# Side-chain replacements in a minibinder against a Deinococcus RES family NAD+ phosphorylase

Target, a RES family NAD+ phosphorylase from Deinococcus (possibly one domain of the protein): MIAYRLVHRLALQQRPNPLTSSGAKGRWNTSGVYVTYLAEHAALAALELLNYAGVYRNMSGYRLYRVEVDDALIQDADASVDVRVHEQTQAYGDAWVQSGRSLGLRVASITGPESFNLLLNQRHEAFPTLQAVDLGEYSFDSRVTALLTPPT

Starting binder, 67 residues: QKGKKISEKIEKKVKKFLKKLEADDSINLSYKEVNLDDPTDRDRVLDILVDFGYFDLYEELYDEINQ

Modelled complex:
């Protein structure tokens, strides 16, 4: 599977490997569980980043990365998991990390219908074999950034 | 930059954001126990700020540490 991640230059200053997680809470993990989130499309990665636009204010300074993960190292999340229910997604993701059963977990994207995220278990034995390709600086179209002014 | 004291203005901003993240269970850090005069705590805070996209506050703190 080919997947994409947008990483801010300041995050790279703190952690030079674009595929590492800080262990921050996400939809599929509780705090202290190390999961990295990628999107199956560069456009989906950009769209998901816009969900945080009210916090980020300045959508410049991002770099786009591509990684290829062997499909044999990826499992699909159980289709019975409701992606809108944080208790279900977090319990599932934490159990997946604990088990070590795969490097990657493919999950349905809540932001992009008919699209997937790829989760990476940073502690999986195959994680060090991953190589992210730096695709260079990513800039949002000025029409997109014009929409990001918060209402007063 | 061992022993440098961070300004009260930046400390208040940082603790406000950490308080919000702790209340939301987004981090396993007690915002009341963070000491921004301690280099280890500064590094943990810088990591949290970039993870949650507080880049302006990250740069304010980073610049004050390295001035």
């Amino acid at each position: 599977m080919i997947a994409y991640r947008l990483v801010h230059r300041l995050a790279l200053q703190q952690r030079p490997n674009p595929l590492t997680s800080s262990g921050a809470k996400g939809r599929w993990n509780t705090s202290g569980v190390y999961v990295t989130y990628l999107a199956e499309h560069a456009a989906l990665a950009a769209l998901e980043l816009l969900n945080y636009a009210g916090v980020y204010r300045n959508m410049s300074g991002y770099r786009l990365y591509r990684v290829e993960v062997d499909d044999a190292l990826i499992q699909d999340a159980d289709a019975s998991v409701d992606v809108r229910v944080h208790e279900q997604t977090q319990a599932y993701g934490d159990a997946w990390v604990q088990s070590g059963r795969s490097l990657g977990l493919r999950v349905a994207s809540i932001t992009g219908p008919e699209s997937f995220n790829l989760l990476l278990n940073q502690r999986h034995e195959a994680f060090p074999t991953l190589q992210a390709v730096d695709l260079g600086e990513y800039s949002f179209d000025s029409r997109v950034t014009a929409l990001l002014t918060p209402p007063t | 930059q061992k022993g440098k004291k961070i300004s009260e203005k930046i400390e208040k901003k940082v603790k406000k954001f950490l308080k919000k993240l702790e209340a939301d269970d987004s981090i396993n850090l007690s915002y009341k126990e963070v000491n921004l005069d301690d280099p280890t705590d500064r590094d943990r805070v810088l990591d949290i700020l970039v993870d949650f996209g507080y880049f302006d506050l990250y740069e304010e703190l980073y610049d004050e540490i390295n001035q």

The site includes a helical stretch of the target (R9, L10, A11, Q13 and Q14), strand residues H8 and Y62, and loop residues R15, S22, A24, K25 and S31. Target L49, Y52 and Y56 lie nearby. Binder helices 2 and 3 cover the helical stretch, while the end of helix 1 and the following loop meet target K25 and S31.

All structures and binding changes come from computation, not laboratory measurement. Each step makes two replacements in the reference, the best binder up to that point.

## Helices 2 and 3 and their preceding loops

Step 1 makes I27->T and Y58->L, for a large predicted loss. In the reference, loop residue I27 only grazes target S31. Y58, on helix 3, rests against target L10 and Q14 and hydrogen-bonds to Q13 and Q14. Leucine keeps the hydrophobic character but lacks the ring and hydroxyl, which may explain the loss. The variant cannot be placed reliably on the target, so its contacts are unknown.

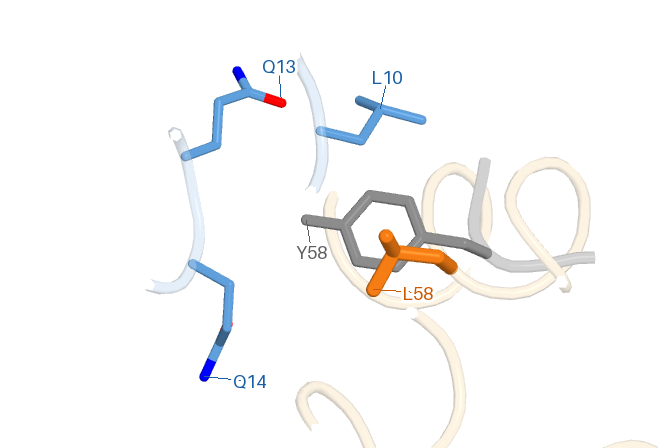
Y58->L beside target L10, Q13 and Q14, with the old side chain gray, the new one orange and target residues blue. Only one of the repeated predictions is pictured each time, with dashes for its possible hydrogen bonds; only those that persist from model to model count as bonds in the text.

In step 2, D51->Y and G53->I are expected to hurt greatly. D51, on helix 2, forms a salt bridge with target R15 and a hydrogen bond to S22, while G53, in the next loop, just brushes target V55 and Y56. Tyrosine removes the charge that complements the arginine, and the branched isoleucine may fit the turn poorly. Without a dependable model of the complex, both remain inferences.

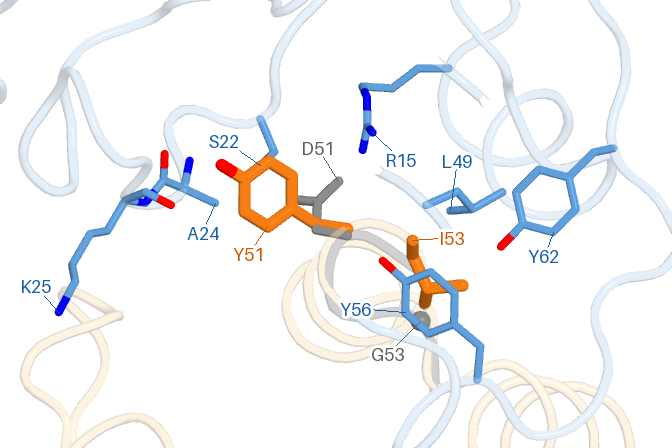
D51->Y and G53->I, laid onto the reference pose, near target R15, S22, A24, K25, L49 and Y56.

Step 3 pairs I27->V with Y58->L, and predicted affinity is again far lower, with the binding mode uncertain. Valine is a milder substitute for isoleucine than threonine, so suspicion falls on the lost packing and hydrogen bonds of Y58. However, position 27 changes in both variants and could also contribute.

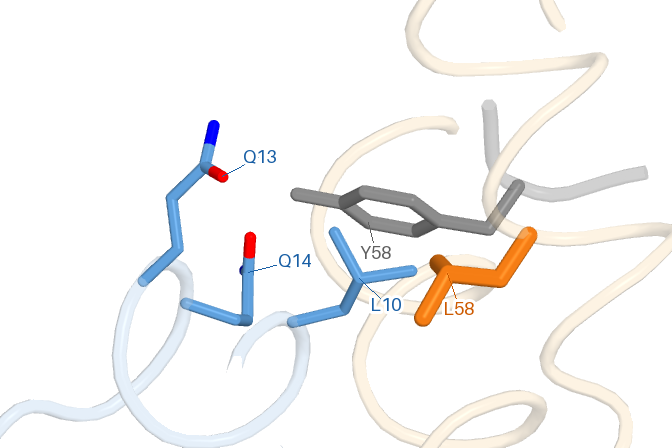
Y58->L with target L10, Q13 and Q14.

The replacements of step 4, D51->E and F55->N, are computed to be unfavorable. Glutamate retains the charge facing target R15 but extends it by a methylene. Asparagine puts a small polar group on helix 3 where phenylalanine lies against target H8, L10 and Y62. Either could disturb the fit, and no trustworthy pose emerges to distinguish them. The starting binder remains the reference.

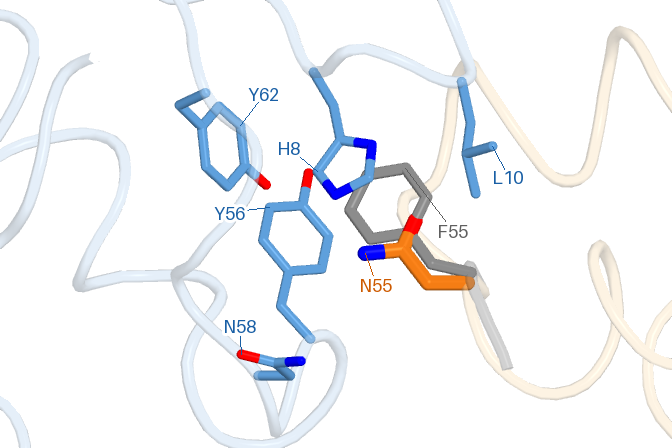
F55->N, laid onto the reference pose, among target H8, L10, Y56, N58 and Y62.

## Helix 2 and the loop facing target K25 and S31

Step 5 introduces N28->A and I48->Y and yields a predicted gain. I48, on helix 2, has no lasting target contact, whereas tyrosine reaches target A24. In the loop, alanine only skims target S31 and G32, where asparagine packs on S31. Binder D47 now lies against target R15, and D51 bonds to the backbone of target S22, although the D47 hydrogen bond to target Q14 and the E59 salt bridge with target R9 disappear. The added aromatic surface is a plausible cause, and both replacements enter the reference.

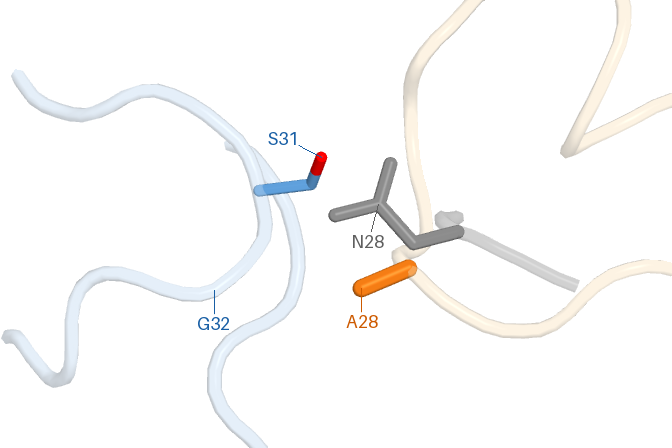
N28->A next to target S31 and G32.

With D25->G and D43->N, step 6 produces a large predicted gain. On helix 2, D43 hardly reaches target Q14, but N43 hydrogen-bonds to it, including through its backbone. An amide can both donate and accept hydrogen bonds, which suits a glutamine partner. Binder D47 also bonds to and packs on Q14, and A28 settles against target S31, while D24 loses a salt bridge with target K25. Position 25 stays only loosely in touch with the target, though glycine may let the loop bend more favorably. Both replacements are carried forward.

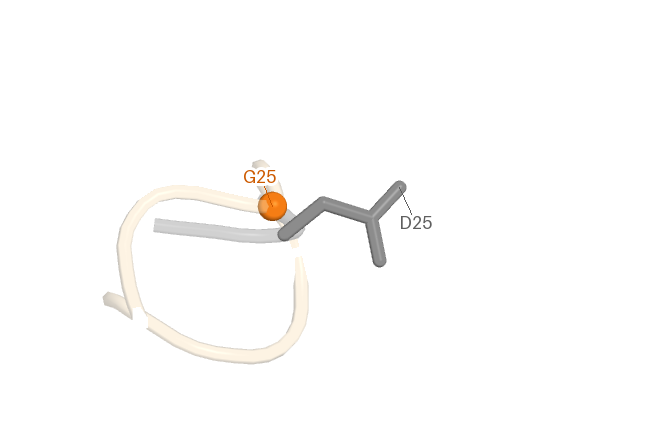
D25->G, with no target residue near enough to be drawn.

Step 7 tests G25->F and Y48->T, which are computed to be strongly unfavorable. Threonine gives up the packing of Y48 on target S22 and A24. Phenylalanine does lie against target K25, but the backbone hydrogen bonds from binder D24 and S26 to that lysine vanish, as does the A28 contact with target S31. A shifted loop and a missing ring probably outweigh the restored salt bridge between binder E59 and target R9.

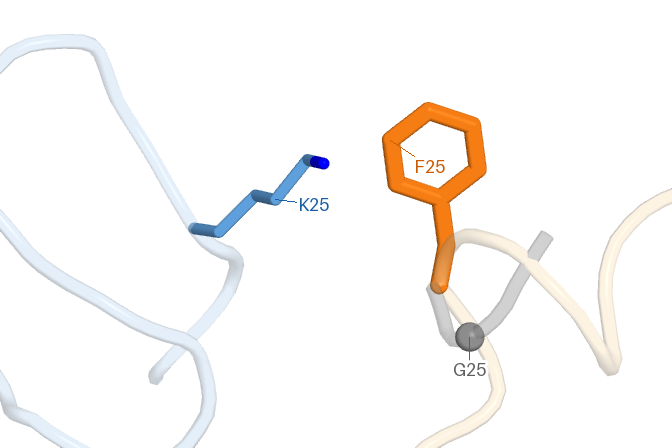
G25->F beside target K25, with the earlier binder laid onto the new pose.

In step 8, S26->T and I27->L lower predicted affinity sharply. Threonine keeps the backbone pairing with target K25 and adds a backbone hydrogen bond to S31, and leucine remains as marginal a contact as isoleucine. These local changes do not explain the loss. Elsewhere, binder A28 leaves target S31, and D51 loses its packing and its bond to the backbone at target S22, suggesting that the loop influences how helix 2 sits.

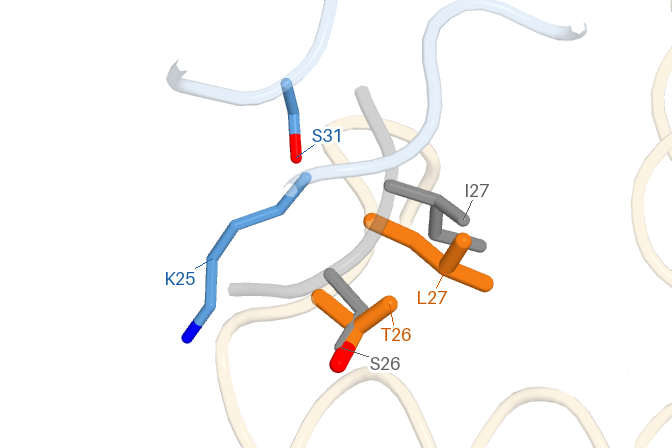
S26->T and I27->L with target K25 and S31.

## Helix 2 and the turn into helix 3

Step 9 combines L18->I and G53->M, which are expected to help. Position 18, on helix 1, stays clear of the target. Glycine 53 offers almost no contact, but methionine extends onto target L49, Y52 and Y56, where a flexible nonpolar chain can adapt to leucine and aromatic rings. Binder D47 gains a backbone hydrogen bond to target R15, while F55 loses touch with target Y62. Methionine is the likelier contributor, though it is not tested alone. The pair joins the reference.

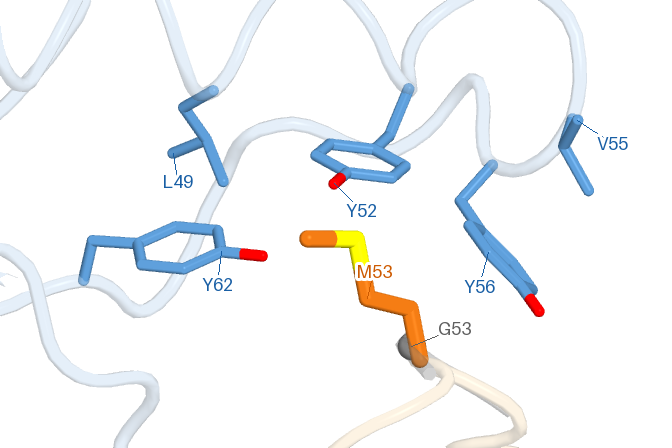
G53->M among target L49, Y52, V55, Y56 and Y62.

For step 10, D47->N and V50->F give a large predicted loss. D47 sits centrally on helix 2, hydrogen-bonding to target Q14, forming a salt bridge with R15 and touching S22. V50 fits against target L10, A11 and Q14. Neutralizing the aspartate removes the ion pair, and phenylalanine may be too large for the valine's space, but the modelled placement is too uncertain to show either effect.

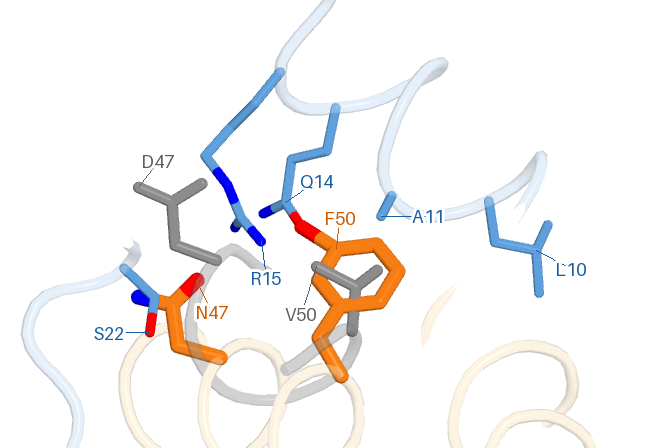
V50->F and D47->N facing target L10, A11, Q14, R15 and S22.

## Helix 1 and the edges of the interface

Step 11, D24->E with P39->A, leaves predicted affinity about the same. Position 24 ends helix 1 and bonds to target K25 through its backbone, which glutamate preserves. Position 39, on helix 2, has no persistent target contact as either residue. The reference is retained.

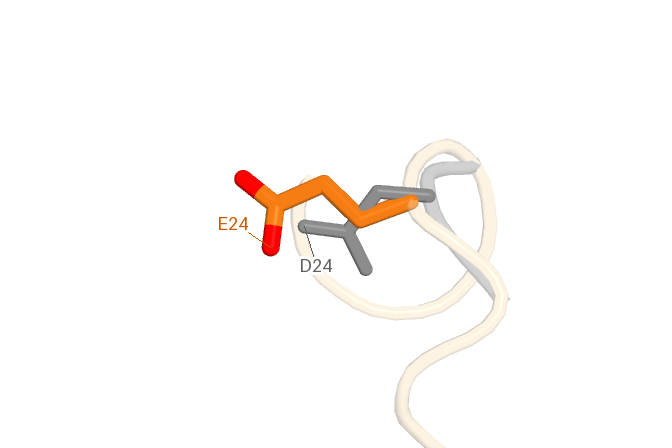
D24->E, shown without target residues because none is close enough.

In step 12, K13->R and D24->E are computed to be essentially neutral. Position 13, on helix 1, keeps its charge and stays away from the target, and E24 again maintains the backbone bond to target K25. Neither replacement is kept.

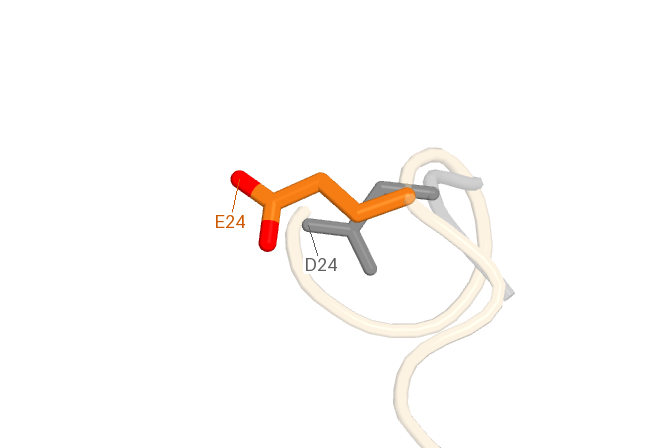
D24->E, again with no target residue within drawing range.

Step 13 makes K5->P and S30->K, with no appreciable predicted change. Neither loop position engages the target before or after. Binder A28 loses its packing on target S31, which suggests that this contact matters little by itself. The reference stands.

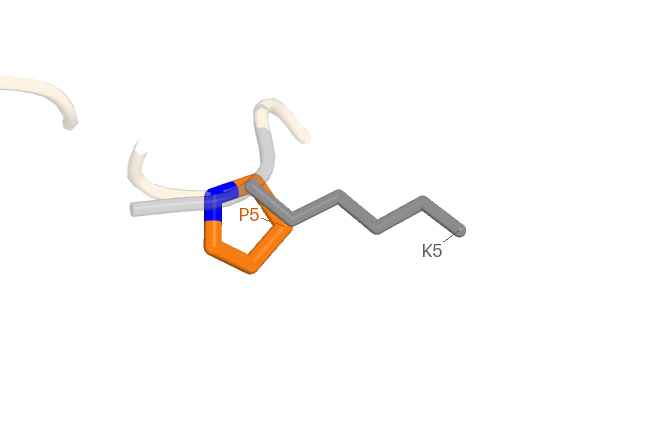
K5->P, with no target residue close enough to appear.

Step 14 applies D24->E and N43->D, and predicted affinity is lower. E24 preserves its backbone bond, but D43 gives up the hydrogen bonding of N43 to target Q14. Binder D47 also loses its backbone bond to target R15, while I27 gains one to target S31. Because D24->E appears harmless in steps 11 and 12, the loss points to position 43 and supports a role for asparagine in step 6.

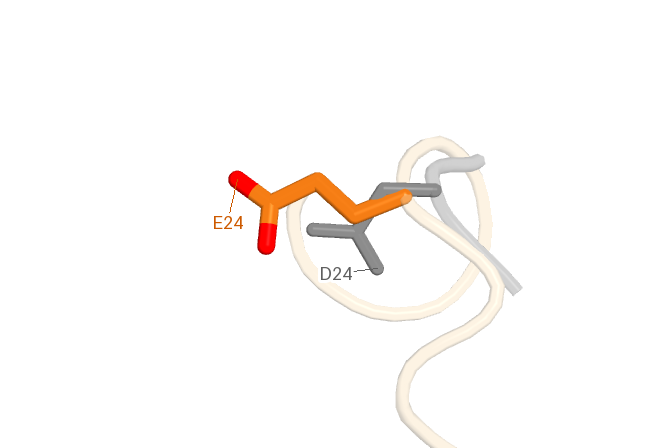
D24->E, which has no target residue near enough to show.

In step 15, A28->L and Y62->M make little difference to predicted binding and are not retained. Leucine extends the loop's packing from target S31 to G32, while methionine on helix 3 loosens the contact that binder Y62 makes with target Q13. Both positions may be tolerant, or the effects may cancel.

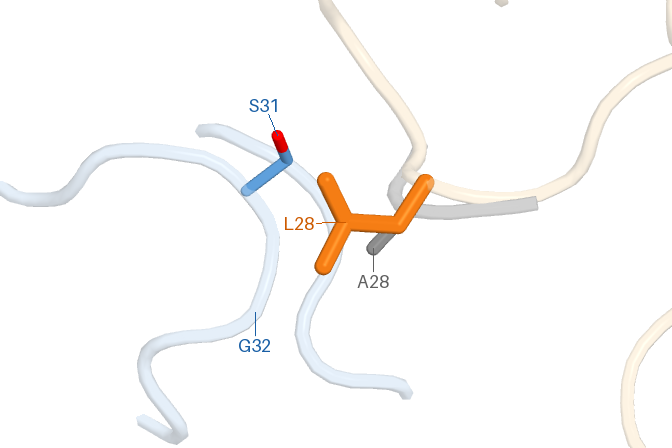
A28->L against target S31 and G32.

## Helix 2 and its flanking loops

Step 16 brings M53->W and Y54->K, a pair expected to hurt. Tryptophan keeps contact with target Y52, reaches G54 and V55 and hydrogen-bonds to target Y62, but abandons L49 and Y56. Binder position 54 makes no stable contact either way. Binder N43 and D47 lose hydrogen bonds to target Q14, and D47 its backbone bond to R15, so the rigid indole may displace helix 2.

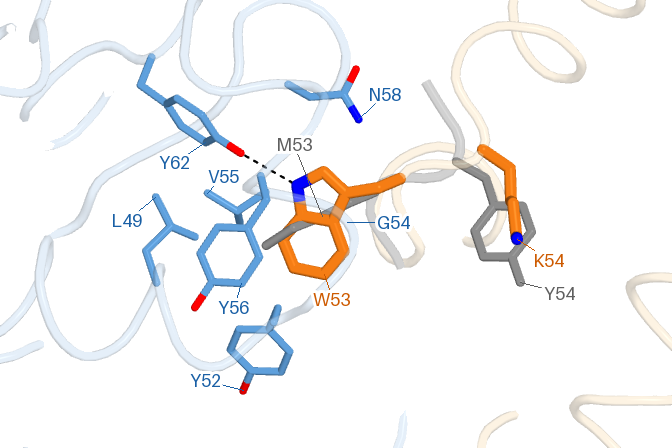
M53->W and Y54->K near target L49, Y52, G54, V55, Y56 and Y62.

Step 17 combines G25->Y and D47->N, at a large predicted cost. N47 only grazes target Q14 and R15, losing the aspartate's salt bridge and hydrogen bonds. Y25 leans on target K25 in place of the glycine's backbone bond to S31, and binder D24, S26 and A28 lose the same contacts as in step 7. New contacts from binder M53 to target G54 and R57, and from E59 to target R9, do not compensate. Both replacements are plausible causes.

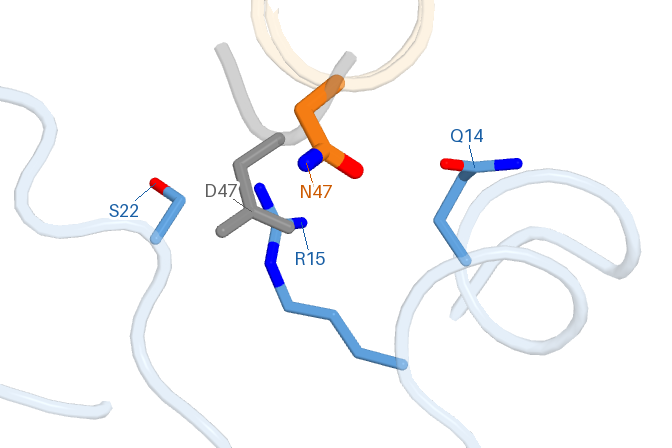
D47->N with target Q14, R15 and S22.

In step 18, L46->M and Y48->W are computed to be unfavorable. Both helix 2 positions loosen: methionine makes only glancing contact with target Q14, and tryptophan with S22 and A24, where leucine and tyrosine pack. Binder A28 also leaves target S31. Shape appears to matter more here than added size.

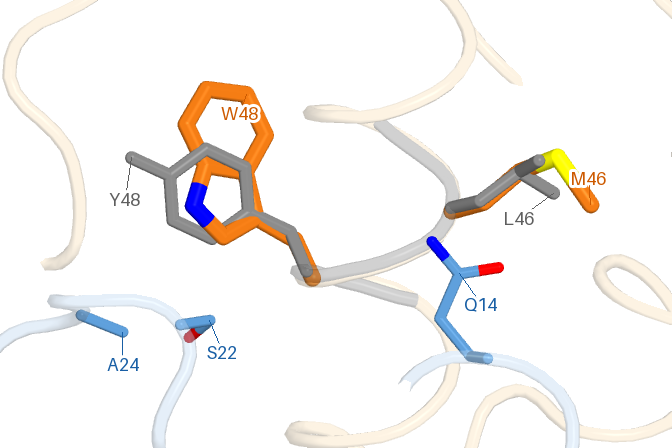
Y48->W and L46->M beside target Q14, S22 and A24.

## The assembled interface

The best design is the reference established in step 9, carrying L18->I, D25->G, N28->A, D43->N, I48->Y and G53->M. Its predicted affinity is far higher than that of the starting binder, and its interface is modelled with confidence.

Final binder: QKGKKISEKIEKKVKKFIKKLEADGSIALSYKEVNLDDPTDRNRVLDYLVDFMYFDLYEELYDEINQ

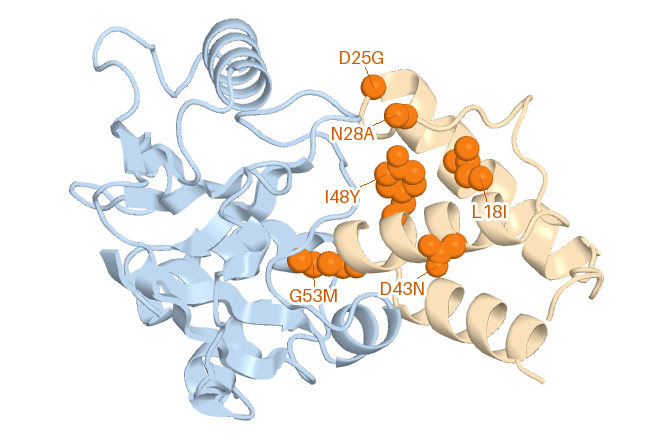
The final complex, with the target pale blue, the binder pale orange and side chains that differ from the start as orange spheres.

The predictions favor a polar center on binder helix 2: asparagine at 43 for target Q14, and aspartates at 47 and 51 for target R15 and S22. Around it they favor leucine at 46, compact valine at 50 against target L10 and A11, tyrosine at 48 over target S22 and A24, and flexible methionine at 53 on target L49, Y52 and Y56. On helix 3, they favor keeping F55 against target H8 and L10, and Y58 for packing and hydrogen bonds around target Q13 and Q14.

The loop facing target K25 and S31 binds mainly through its backbone and fares best in the models with G25, S26 and I27. Changes to avoid are aromatics at 25, loss of charge at 47 or 51, aspartate at 43, tryptophan at 48 or 53, phenylalanine at 50 and loss of the rings at 48, 55 or 58. Because the replacements come in pairs, these preferences are inferred rather than established for single positions.